The target is the L-amino acid N-acyltransferase YncA from Actinomycetes.

Target sequence: MTNEHAPAIEETPAAPAQYVIRAATAEDATGIAEAHVSSWQTAYRGLLPQALLDGLSVERRTVQWQRDIHSGNFDVHVATDPAGHVGGFIATGRSRDDDTAETVGELIAIYLRPQLWSLGLGGRLHAAGIAGLATRFEQATLWVLDGNARSRAFYERQGWQPDGTVKRNTIGDAEVVEVRYRRRFDGHAQNA

Starting minibinder: MTLRDYLRERGFSDDFIDFLRDFFRRNGLDFDFDDEEYDEEELEEMYYELIDLFLFSFSRQFSK

Predicted structure:
């Protein structure tokens, strides 16, 4: 007996309303790493080499998230279902760009498991991350690939705008362009 | 074997390996892709470290 035709190993996620947004602990690191790796593998299929995507390691990413959460280098929030499974996360902190003041934060990462995309949960995670950034910073930045129309549309709907800064790289003859986005925090901007 | 040889065996093109080298170099991480030879255990650790660093760094910009 063989499992050659094993069906999709998809979990049926809890309904979006059942997810709770809360601060992460180190115990969440595996779930965060799973969401990070799976979302990356889905989002960048066809854009980055499959060999790179196949080489991503949940185990290694778990160790790094445990370290980052424990050290307090980033503010991390998770969306968890009633069983404690992580459906997504957001990480925020101080801007790491060399042309920004210490009053500038960064949206470092926001990812959902692919099965939870387009169900409103990303906006809830984003709201938690923005609330945290706004307590510490006057504005924040993020970087996104120019060709990632889905993420750019999401960020624009959430009040981010390109700030005019780009970075250009190449893979052979193909251009790789990253665009910086910026959002200000002024007590009222979050509901525009 | 070199890190480049190891990456080729895993299906990376030379164009992408060159991109990775330039990407990490701009972030102050000067992996030796071409000159030094390493044993398989060292290469495996370097490979997964490099892939994980790219996962974390490429989705957002490096500090310069």
């Amino acid at each position: 007996m063989t499992n050659e035709h094993a069906p999709a190993i998809e979990e049926t996620p809890a309904a979006p309303a059942q997810y709770v947004i809360r601060a992460a602990t180190a115990e969440d690191a595996t779930g965060i790493a799973e969401a990070h790796v799976s979302s990356w593998q889905t989002a960048y299929r066809g854009l980055l080499p499959q060999a790179l995507l196949d080489g991503l390691s949940v185990e290694r990413r778990t160790v790094q998230w445990q370290r980052d959460i424990h050290s307090g280098n980033f503010d991390v929030h998770v969306a968890t279902d009633p069983a404690g499974h992580v459906g997504g996360f957001i990480a925020t902190g101080r801007s790491r760009d060399d042309d920004t003041a210490e009053t500038v934060g960064e949206l470092i990462a926001i990812y959902l498991r692919p099965q939870l995309w387009s169900l409103g949960l990303g906006g809830r995670l984003h709201a938690a991350g923005i609330a945290g950034l706004a307590t510490r910073f006057e504005q924040a930045t993020l970087w996104v690939l120019d060709g990632n129309a889905r993420s750019r549309a999401f960020y624009e709907r959430q009040g981010w705008q390109p700030d005019g800064t780009v970075k250009r790289n190449t893979i052979g003859d193909a251009e790789v362009v990253e665009v910086r986005y910026r959002r200000r925090f002024d007590g009222h901007a979050q509901n525009a | 074997m070199t890190l480049r040889d190891y990456l080729r065996e895993r299906g990376f093109s030379d164009d992408f390996i060159d991109f990775l080298r330039d990407f990490f170099r701009r972030n102050g991480l000067d992996f030796d892709f071409d000159d030094e030879e390493y044993d398989e255990e060292e290469l495996e650790e370097m490979y997964y470290e490099l892939i994980d660093l790219f996962l974390f760094s490429f989705s957002r910009q490096f500090s310069k």

Every structure and binding outcome described here is a computer prediction, not a measurement.

The first round makes G11L and F56R in the starting design, which serves as the incumbent, or best design so far. Binder Gly11 has no steady contact, while Phe56 rests against target Arg61, Trp65, Phe74 and Ile108. Does predicted binding go up, go down or stay flat?

Down, sharply. Leu11 only grazes target Ala51. Arg56 keeps Phe74, forms a salt bridge with Asp68 and hydrogen-bonds to the Arg96 backbone, but sits near the like-charged target Arg61. Repulsion and lost aromatic packing may outweigh the new bonds.

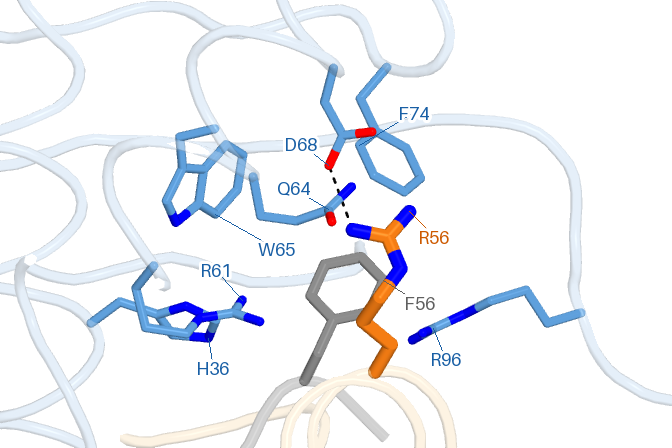
Close-up of F56R near target Arg61, Trp65, Asp68, Phe74 and Arg96, with the old side chain gray, the new one orange and target residues blue. These views use one predicted model apiece and draw its polar contacts as dashes; the discussion ignores those that don't recur across predictions.

Binder Phe16 touches target Leu48, Pro49, Leu52 and Ile171, Glu45 pairs with target Arg60, and Leu55 nestles among target His36, Trp40, Leu56 and Arg61. Are F16M, E45Y and L55I likely to harm binding?

Yes, the predicted harm is severe. No reliable pose emerges, so there are no new contacts to read. Losing an aromatic ring and a salt bridge while reshaping position 55 may remove too much support.

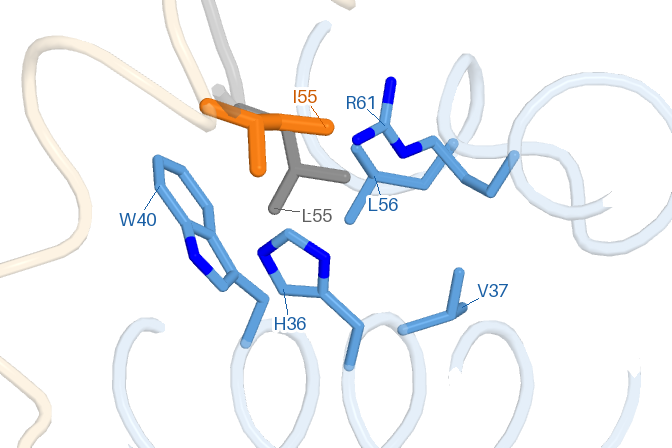
Close-up of L55I with target His36, Val37, Trp40, Leu56 and Arg61.

Binder Asp15 lies against target Ile171 and Gly172, and Leu55 against His36, Trp40, Leu56 and Arg61. With D15G and L55I, would you expect a stronger or weaker binder?

Much weaker, by prediction. Gly15 only brushes target Gly172, and binder Phe56 loses Ile108. Ile55 keeps all of leucine's partners, so contacts explain little there. Glycine and the beta-branched isoleucine both suit helices less well, which may contribute.

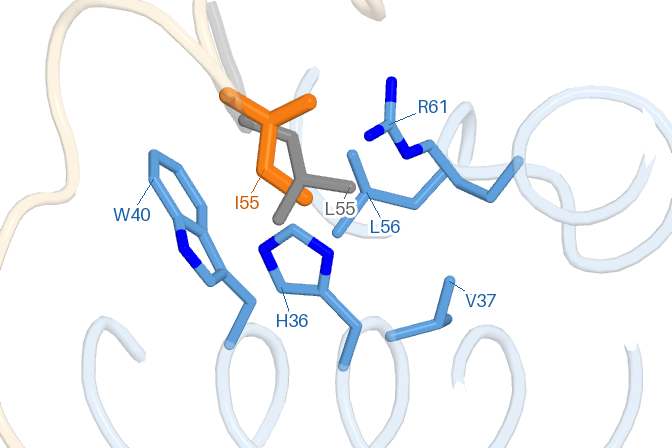
Close-up of L55I among target His36, Trp40, Leu56 and Arg61.

Binder Tyr38, in a loop, has no lasting contact, and Gln61, in the third helix, just reaches target Trp143. Are Y38H and Q61Y likely to make the binder stickier?

Yes, it is predicted to be stickier, and this becomes the incumbent. His38 also stays off the target, but Tyr61 settles against target Ala43, Tyr44 and Asn148. Binder Phe62 gains Tyr155, while Ile51 loses Leu56. The ring's broad packing surface is a plausible cause, though the mutations are not tested separately.

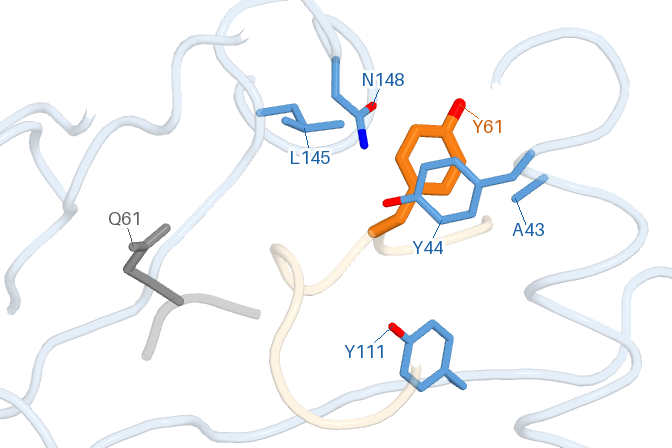
Close-up of Q61Y with target Ala43, Tyr44 and Asn148, the old binder laid onto the new pose.

Binder Phe19 covers target Asn169, Thr170, Ile171 and Val176, and Leu55 still meets His36, Trp40, Leu56 and Arg61. Could F19I and L55G boost predicted affinity?

No, it falls steeply, and the complex cannot be modelled with confidence. Both mutations shrink hydrophobic contact residues, and glycine probably leaves a hollow beside target Trp40 while loosening the helix.

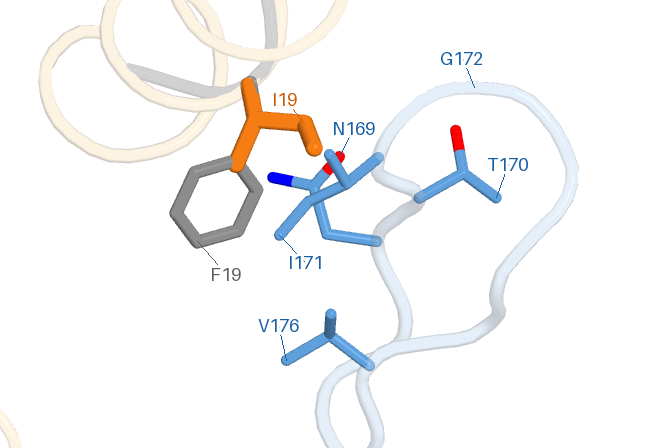
Close-up of F19I with target Asn169, Thr170, Ile171 and Val176, the variant laid onto the earlier design's pose.

Binder Ile51 touches target Leu52 and Gly55, Phe54 touches Trp40, Leu48 and Leu52, and Ser63 touches Trp117. After I51L, F54Y and S63Q, is predicted binding up, down or flat?

Far down, again without a trustworthy pose. Tyr54 might push a hydroxyl into greasy surroundings, but any of these mutations could be responsible.

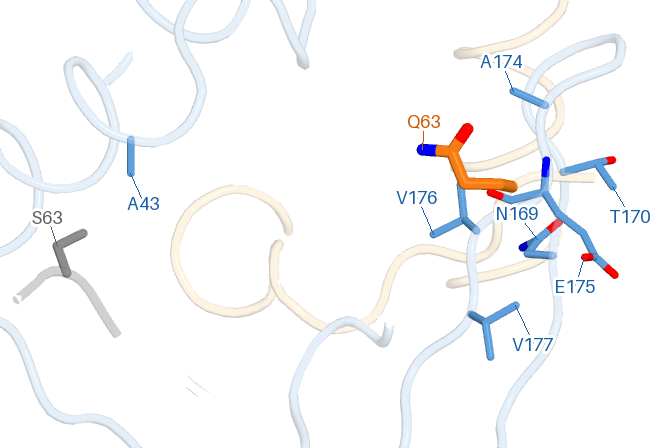
Close-up of S63Q with target Ala43, Asn169, Thr170 and Val176, the variant laid onto the earlier design's pose.

In the third helix, binder Leu55 contacts target His36, Trp40, Leu56 and Arg61, and Phe56 contacts Arg61, Trp65, Phe74 and Ile108. Are L55P and F56Y likely to be harmful?

Yes, predicted binding suffers badly. Pro55 retains only target Trp40 and Leu56, and Tyr56 merely skims Arg61 and Asp68. Proline probably distorts the helix, and position 56 may tolerate added polarity poorly, as arginine also suggested.

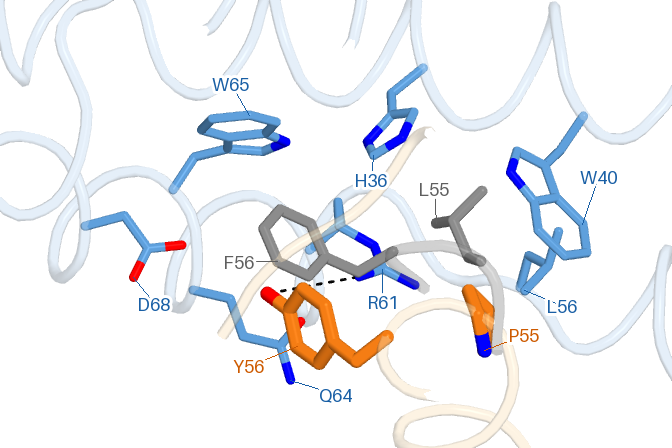
Close-up of F56Y and L55P with target His36, Trp40, Leu56, Arg61, Trp65 and Asp68.

Binder Arg26 touches target Asn169 and hydrogen-bonds to the Arg168 backbone. Phe62 lies against target Ile110, Gly122, Phe154 and Tyr155, with a backbone bond to Ser151. Lys64 bonds to target Ser118 and touches Phe154, near the like-charged Arg157. Would R26K, F62M and K64F give a stronger or weaker binder?

Neither. The prediction is comparable, and the incumbent stays. Lys26 keeps the Arg168 bond, Met62 keeps Ile110 and Ser151, and Phe64 touches Phe154 and bonds through backbone to target Arg150. Relief from charge repulsion may offset the reduced packing.

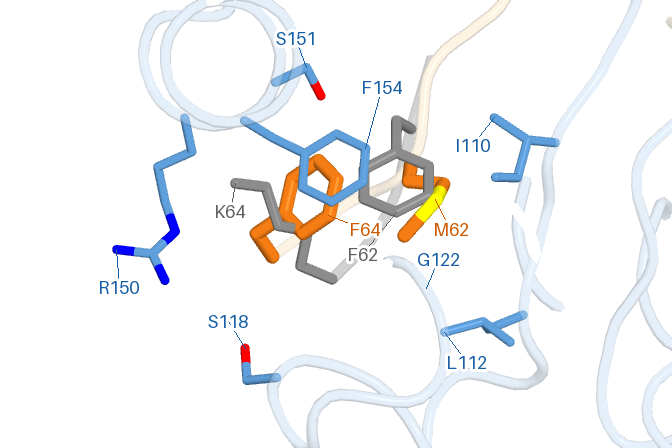
Close-up of F62M and K64F with target Ile110, Ser118, Arg150, Ser151 and Phe154.

Binder Leu55 sits against target His36, Trp40, Leu56 and Arg61, and Ser63 against Trp117. Are L55M and S63G likely to make the binder stickier?

No, it is predicted to be less sticky. Met55 keeps the same partners, and Gly63 makes backbone hydrogen bonds with target Ser151 and Tyr155. However, binder Tyr47 loses its bond to target Ala51, and Tyr48 and Ile51 leave Gly55. The helix may sit less snugly, though which mutation shifts it is unclear.

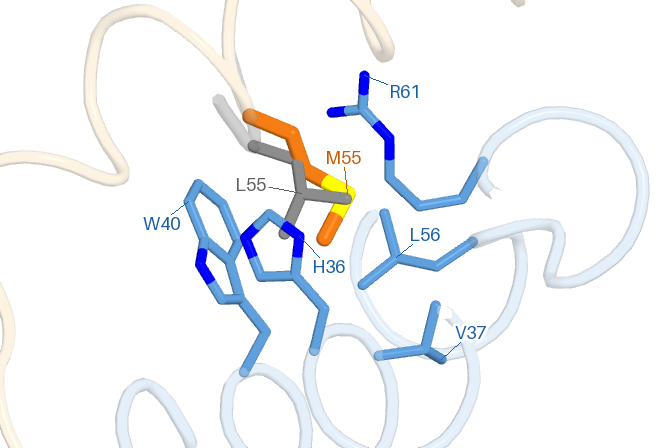
Close-up of L55M with target His36, Val37, Trp40, Leu56 and Arg61.

Binder Asp52 forms a salt bridge with target Arg61, which Leu55 also touches along with His36, Trp40 and Leu56. Could D52Q and L55Y boost predicted affinity?

No, it drops heavily. Gln52 only grazes target Arg60, Arg61 and Gln64. Tyr55 keeps leucine's partners and adds packing and hydrogen bonding at His36 and Val37, yet binder Asp15 loses Ile171 and Phe19 loses Val176. The missing salt bridge, or a bulky ring displacing the binder, could outweigh those additions.

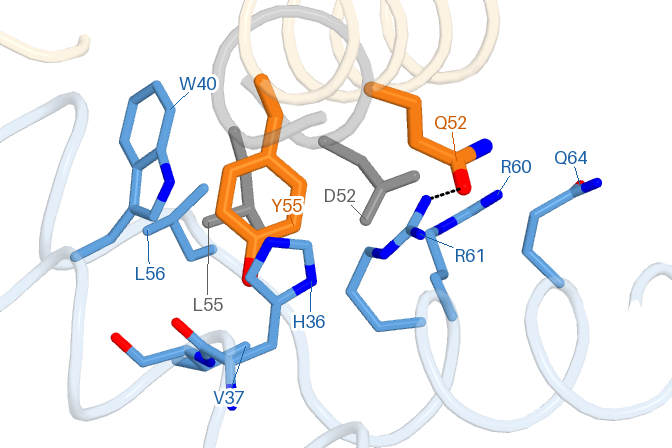
Close-up of L55Y and D52Q with target His36, Val37, Trp40, Arg60 and Arg61.

Binder Ser59 fits against target Val144, Leu145 and Glu178, hydrogen-bonding to the last, while Leu55 holds its usual site by Trp40. With L55V and S59I, is predicted binding up, down or flat?

Down, by a wide margin. Val55 reaches only target Trp40 and Arg61, and Ile59 scarcely touches Tyr111. Valine seems too short for its site, and isoleucine cannot replace serine's side-chain hydrogen bond.

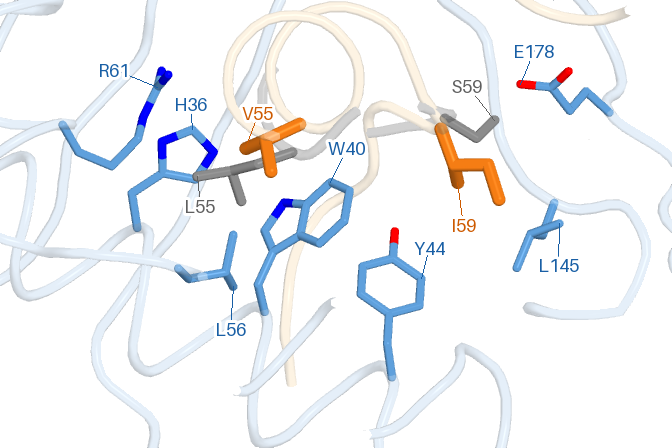
Close-up of S59I and L55V with target Trp40, Leu56, Arg61, Leu145 and Glu178.

Binder Phe12 rests on target Pro49, Ala51 and Leu52, and Leu55 on His36, Trp40, Leu56 and Arg61. Are F12V and L55K likely to hurt binding?

Yes, greatly, according to a prediction that finds no dependable pose. Valine offers less hydrophobic surface, and lysine would bring positive charge into a largely nonpolar site beside target Arg61.

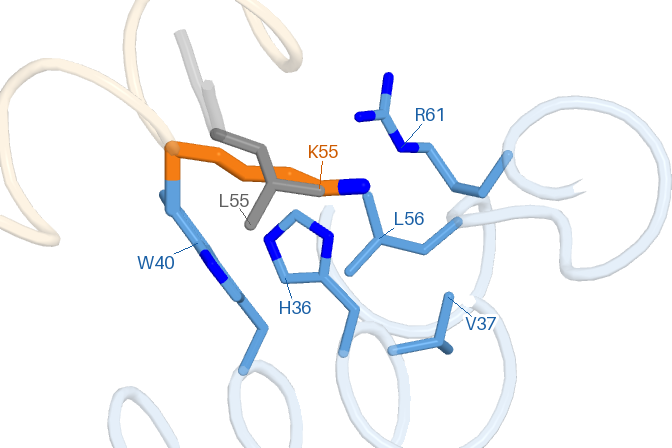
Close-up of L55K with target His36, Val37, Trp40, Leu56 and Arg61.

Binder Leu53 makes no steady contact, Leu55 occupies its site between target His36, Trp40, Leu56 and Arg61, and Tyr61 meets Ala43, Tyr44 and Asn148. Would L53A, L55M and Y61K yield a stronger or weaker binder?

Weaker, the prediction says. Ala53 stays off the target and Met55 keeps leucine's partners, but Lys61 only brushes Trp143, as glutamine did. This fits a preference for a ring at 61. The contacts with target Ala51 and Gly55 lost in the earlier L55M round vanish again, so methionine may share the cost.

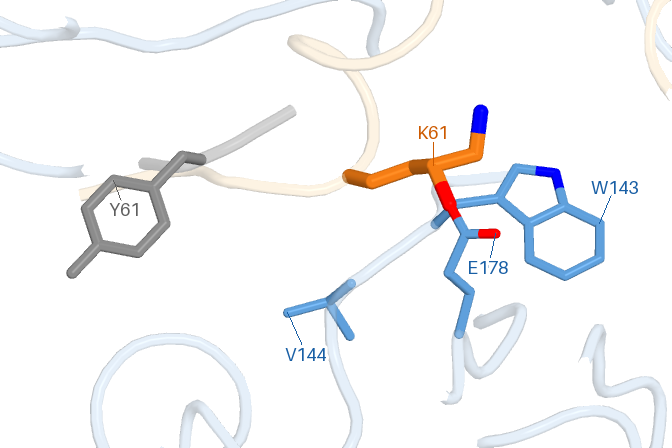
Close-up of Y61K with target Trp143, Val144 and Glu178, the old binder laid onto the new pose.

Binder Phe54 lies on target Trp40, Leu48 and Leu52, and Phe62 on Ile110, Gly122, Phe154 and Tyr155. Are F54I and F62I likely to make the binder stickier?

No, it is predicted to be far less sticky. Ile54 loses target Leu48, and Ile62 abandons its site, only just touching Asn148. Short, branched side chains probably cannot reach as far as the rings, or as the methionine tried at 62.

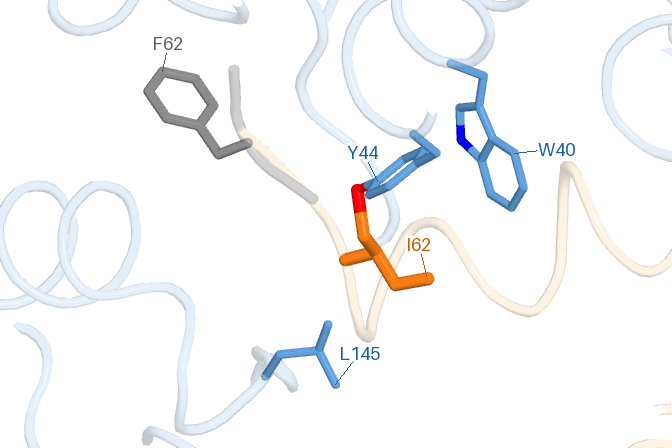
Close-up of F62I with target Trp40, Tyr44 and Leu145, the old binder laid onto the new pose.

Binder Ile51 contacts target Leu52 and Gly55. Lys64 bonds to target Ser118 and touches Phe154, close to Arg157. Could I51V and K64M boost predicted affinity?

Yes, it rises, and this becomes the incumbent. Val51 adds target Leu56. Met64 packs against Ile110 and Phe154, with backbone hydrogen bonds to Ile110, Arg150 and Ser151, and binder Ser59 gains a bond to His36. An uncharged, hydrophobic residue plausibly suits this arginine-flanked patch better than lysine, although Val51 may contribute too.

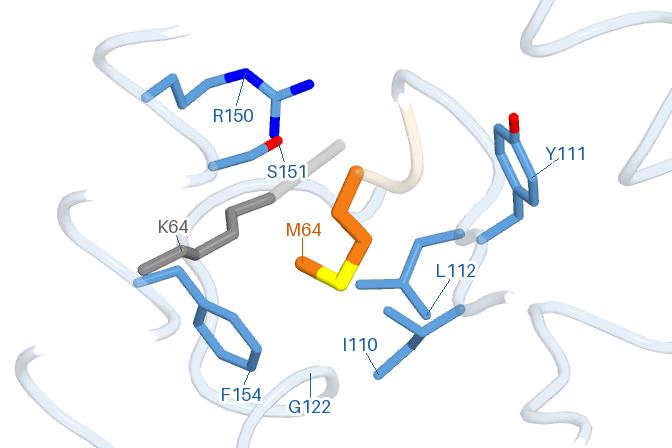
Close-up of K64M with target Ile110, Arg150, Ser151 and Phe154, the old binder laid onto the new pose.

Binder Tyr47 hydrogen-bonds to the backbone of target Ala51 and Gly55, Tyr48 touches Gly55 and Arg60, and Leu55 touches His36, Trp40, Leu56 and Arg61. After Y47F, Y48N and L55M, is predicted binding up, down or flat?

Up, and this design takes over as incumbent. Phe47 only skims target Ala51, Leu52 and Gly55, Asn48 keeps Arg60, and Met55 trades Arg61 for Val37. Binder Asp52 replaces Glu45 in a salt bridge with target Arg60, and Phe54 packs against Leu48. Since L55M appeared in losing designs earlier, its value probably depends on its neighbors, which may now let the helix settle differently.

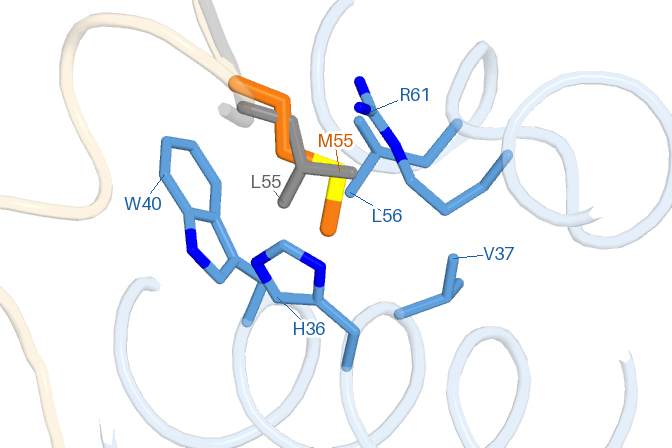
Close-up of L55M beside target His36, Val37, Trp40, Leu56 and Arg61.

Binder Arg10 grazes target Ala51, and Phe16 touches Leu48, Pro49, Leu52 and Ile171. Phe62 now lies against target Tyr44 and Asn148, with a backbone bond to Tyr111. Are R10M, F16Y and F62T likely to be harmful?

Yes, predicted binding declines. Met10 still just grazes Ala51, and Tyr16 loses both target leucines. Thr62 moves to Ile110 and Tyr155, making backbone bonds with Ser151 and Tyr155. A hydroxyl may be unwelcome among the leucines, and threonine offers little packing surface.

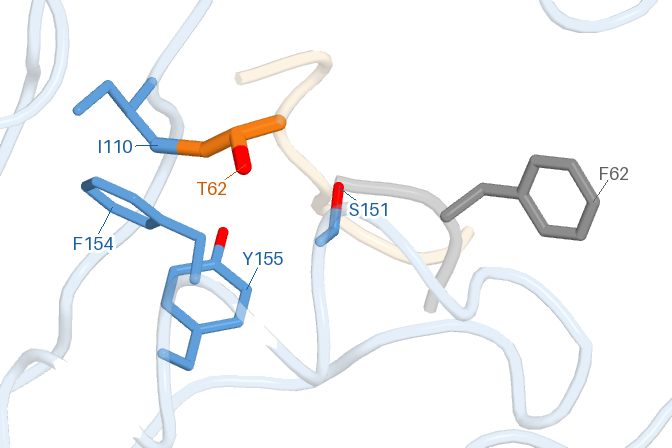
Close-up of F62T with target Ile110, Ser151, Phe154 and Tyr155, the old binder laid onto the new pose.

Binder Phe47 lightly touches target Ala51, Leu52 and Gly55, and Ser63 has a backbone hydrogen bond with Ser151. Would F47I and S63M make a stronger or weaker binder?

Much weaker, as modelled. Ile47 has no steady contact, Met63 swaps the Ser151 bond for packing on target Ala43 and Trp117, and binder Val51 loses Leu52. The larger residue may redirect the binder's tail, though these modest changes hardly explain so large a drop.

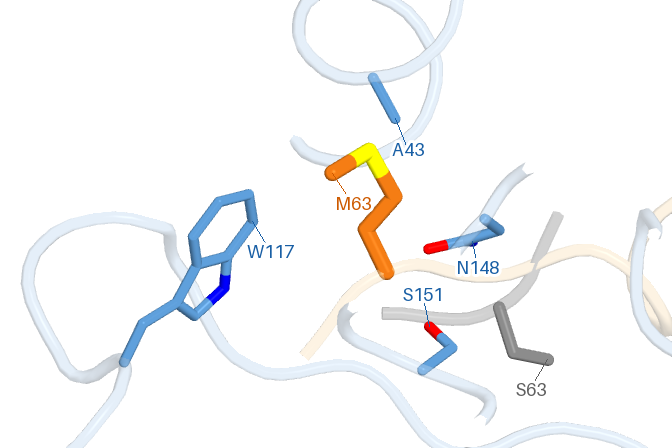
Close-up of S63M with target Ala43, Trp117, Asn148 and Ser151, the old binder laid onto the new pose.

The best design overall carries Y38H, Y47F, Y48N, I51V, L55M, Q61Y and K64M. Its modelled interface is confident, and it is predicted to bind far better than the starting design.

Final sequence: MTLRDYLRERGFSDDFIDFLRDFFRRNGLDFDFDDEEHDEEELEEMFNELVDLFMFSFSRYFSM

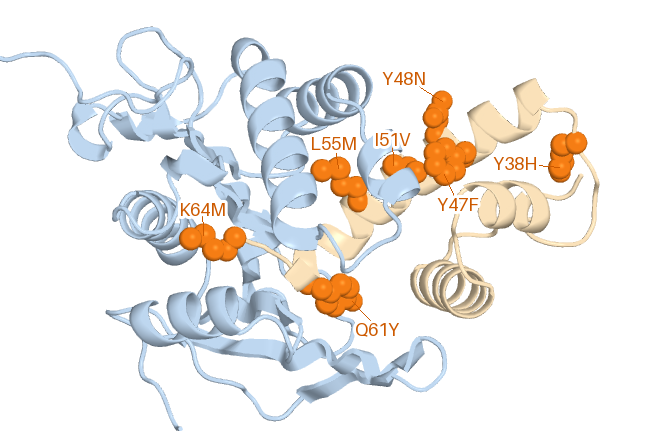
The whole final complex, with the target pale blue, the binder pale orange and side chains that differ from the start as orange spheres.

Because mutations always came in groups, preferences at single positions are inferences. The predictions favor a hydrophobic core, with binder Phe12, Phe16, Val51 and Phe54 gathered around target Leu52, Phe19 on Ile171, Phe56 on Phe74 and Phe58 by Trp40 and Tyr44. Position 55, facing target His36, Trp40 and Leu56, appears to need leucine or, with suitable neighbors, methionine.

Among polar residues, they favor an acid at binder position 52 beside target Arg60 and Arg61, and a small hydrogen-bonding serine at 59. Toward the tail, they favor tyrosine at 61, which ends up against target Trp143 and Leu145, a large hydrophobe at 62, serine at 63 and an uncharged hydrophobe at 64 against Phe154.

They disfavor positive charge at binder positions 55 and 56 near target Arg61, glycine or proline in the contacting helices, and beta-branched residues at 55. They also argue against shrinking the core phenylalanines to valine or isoleucine, or turning them into tyrosines.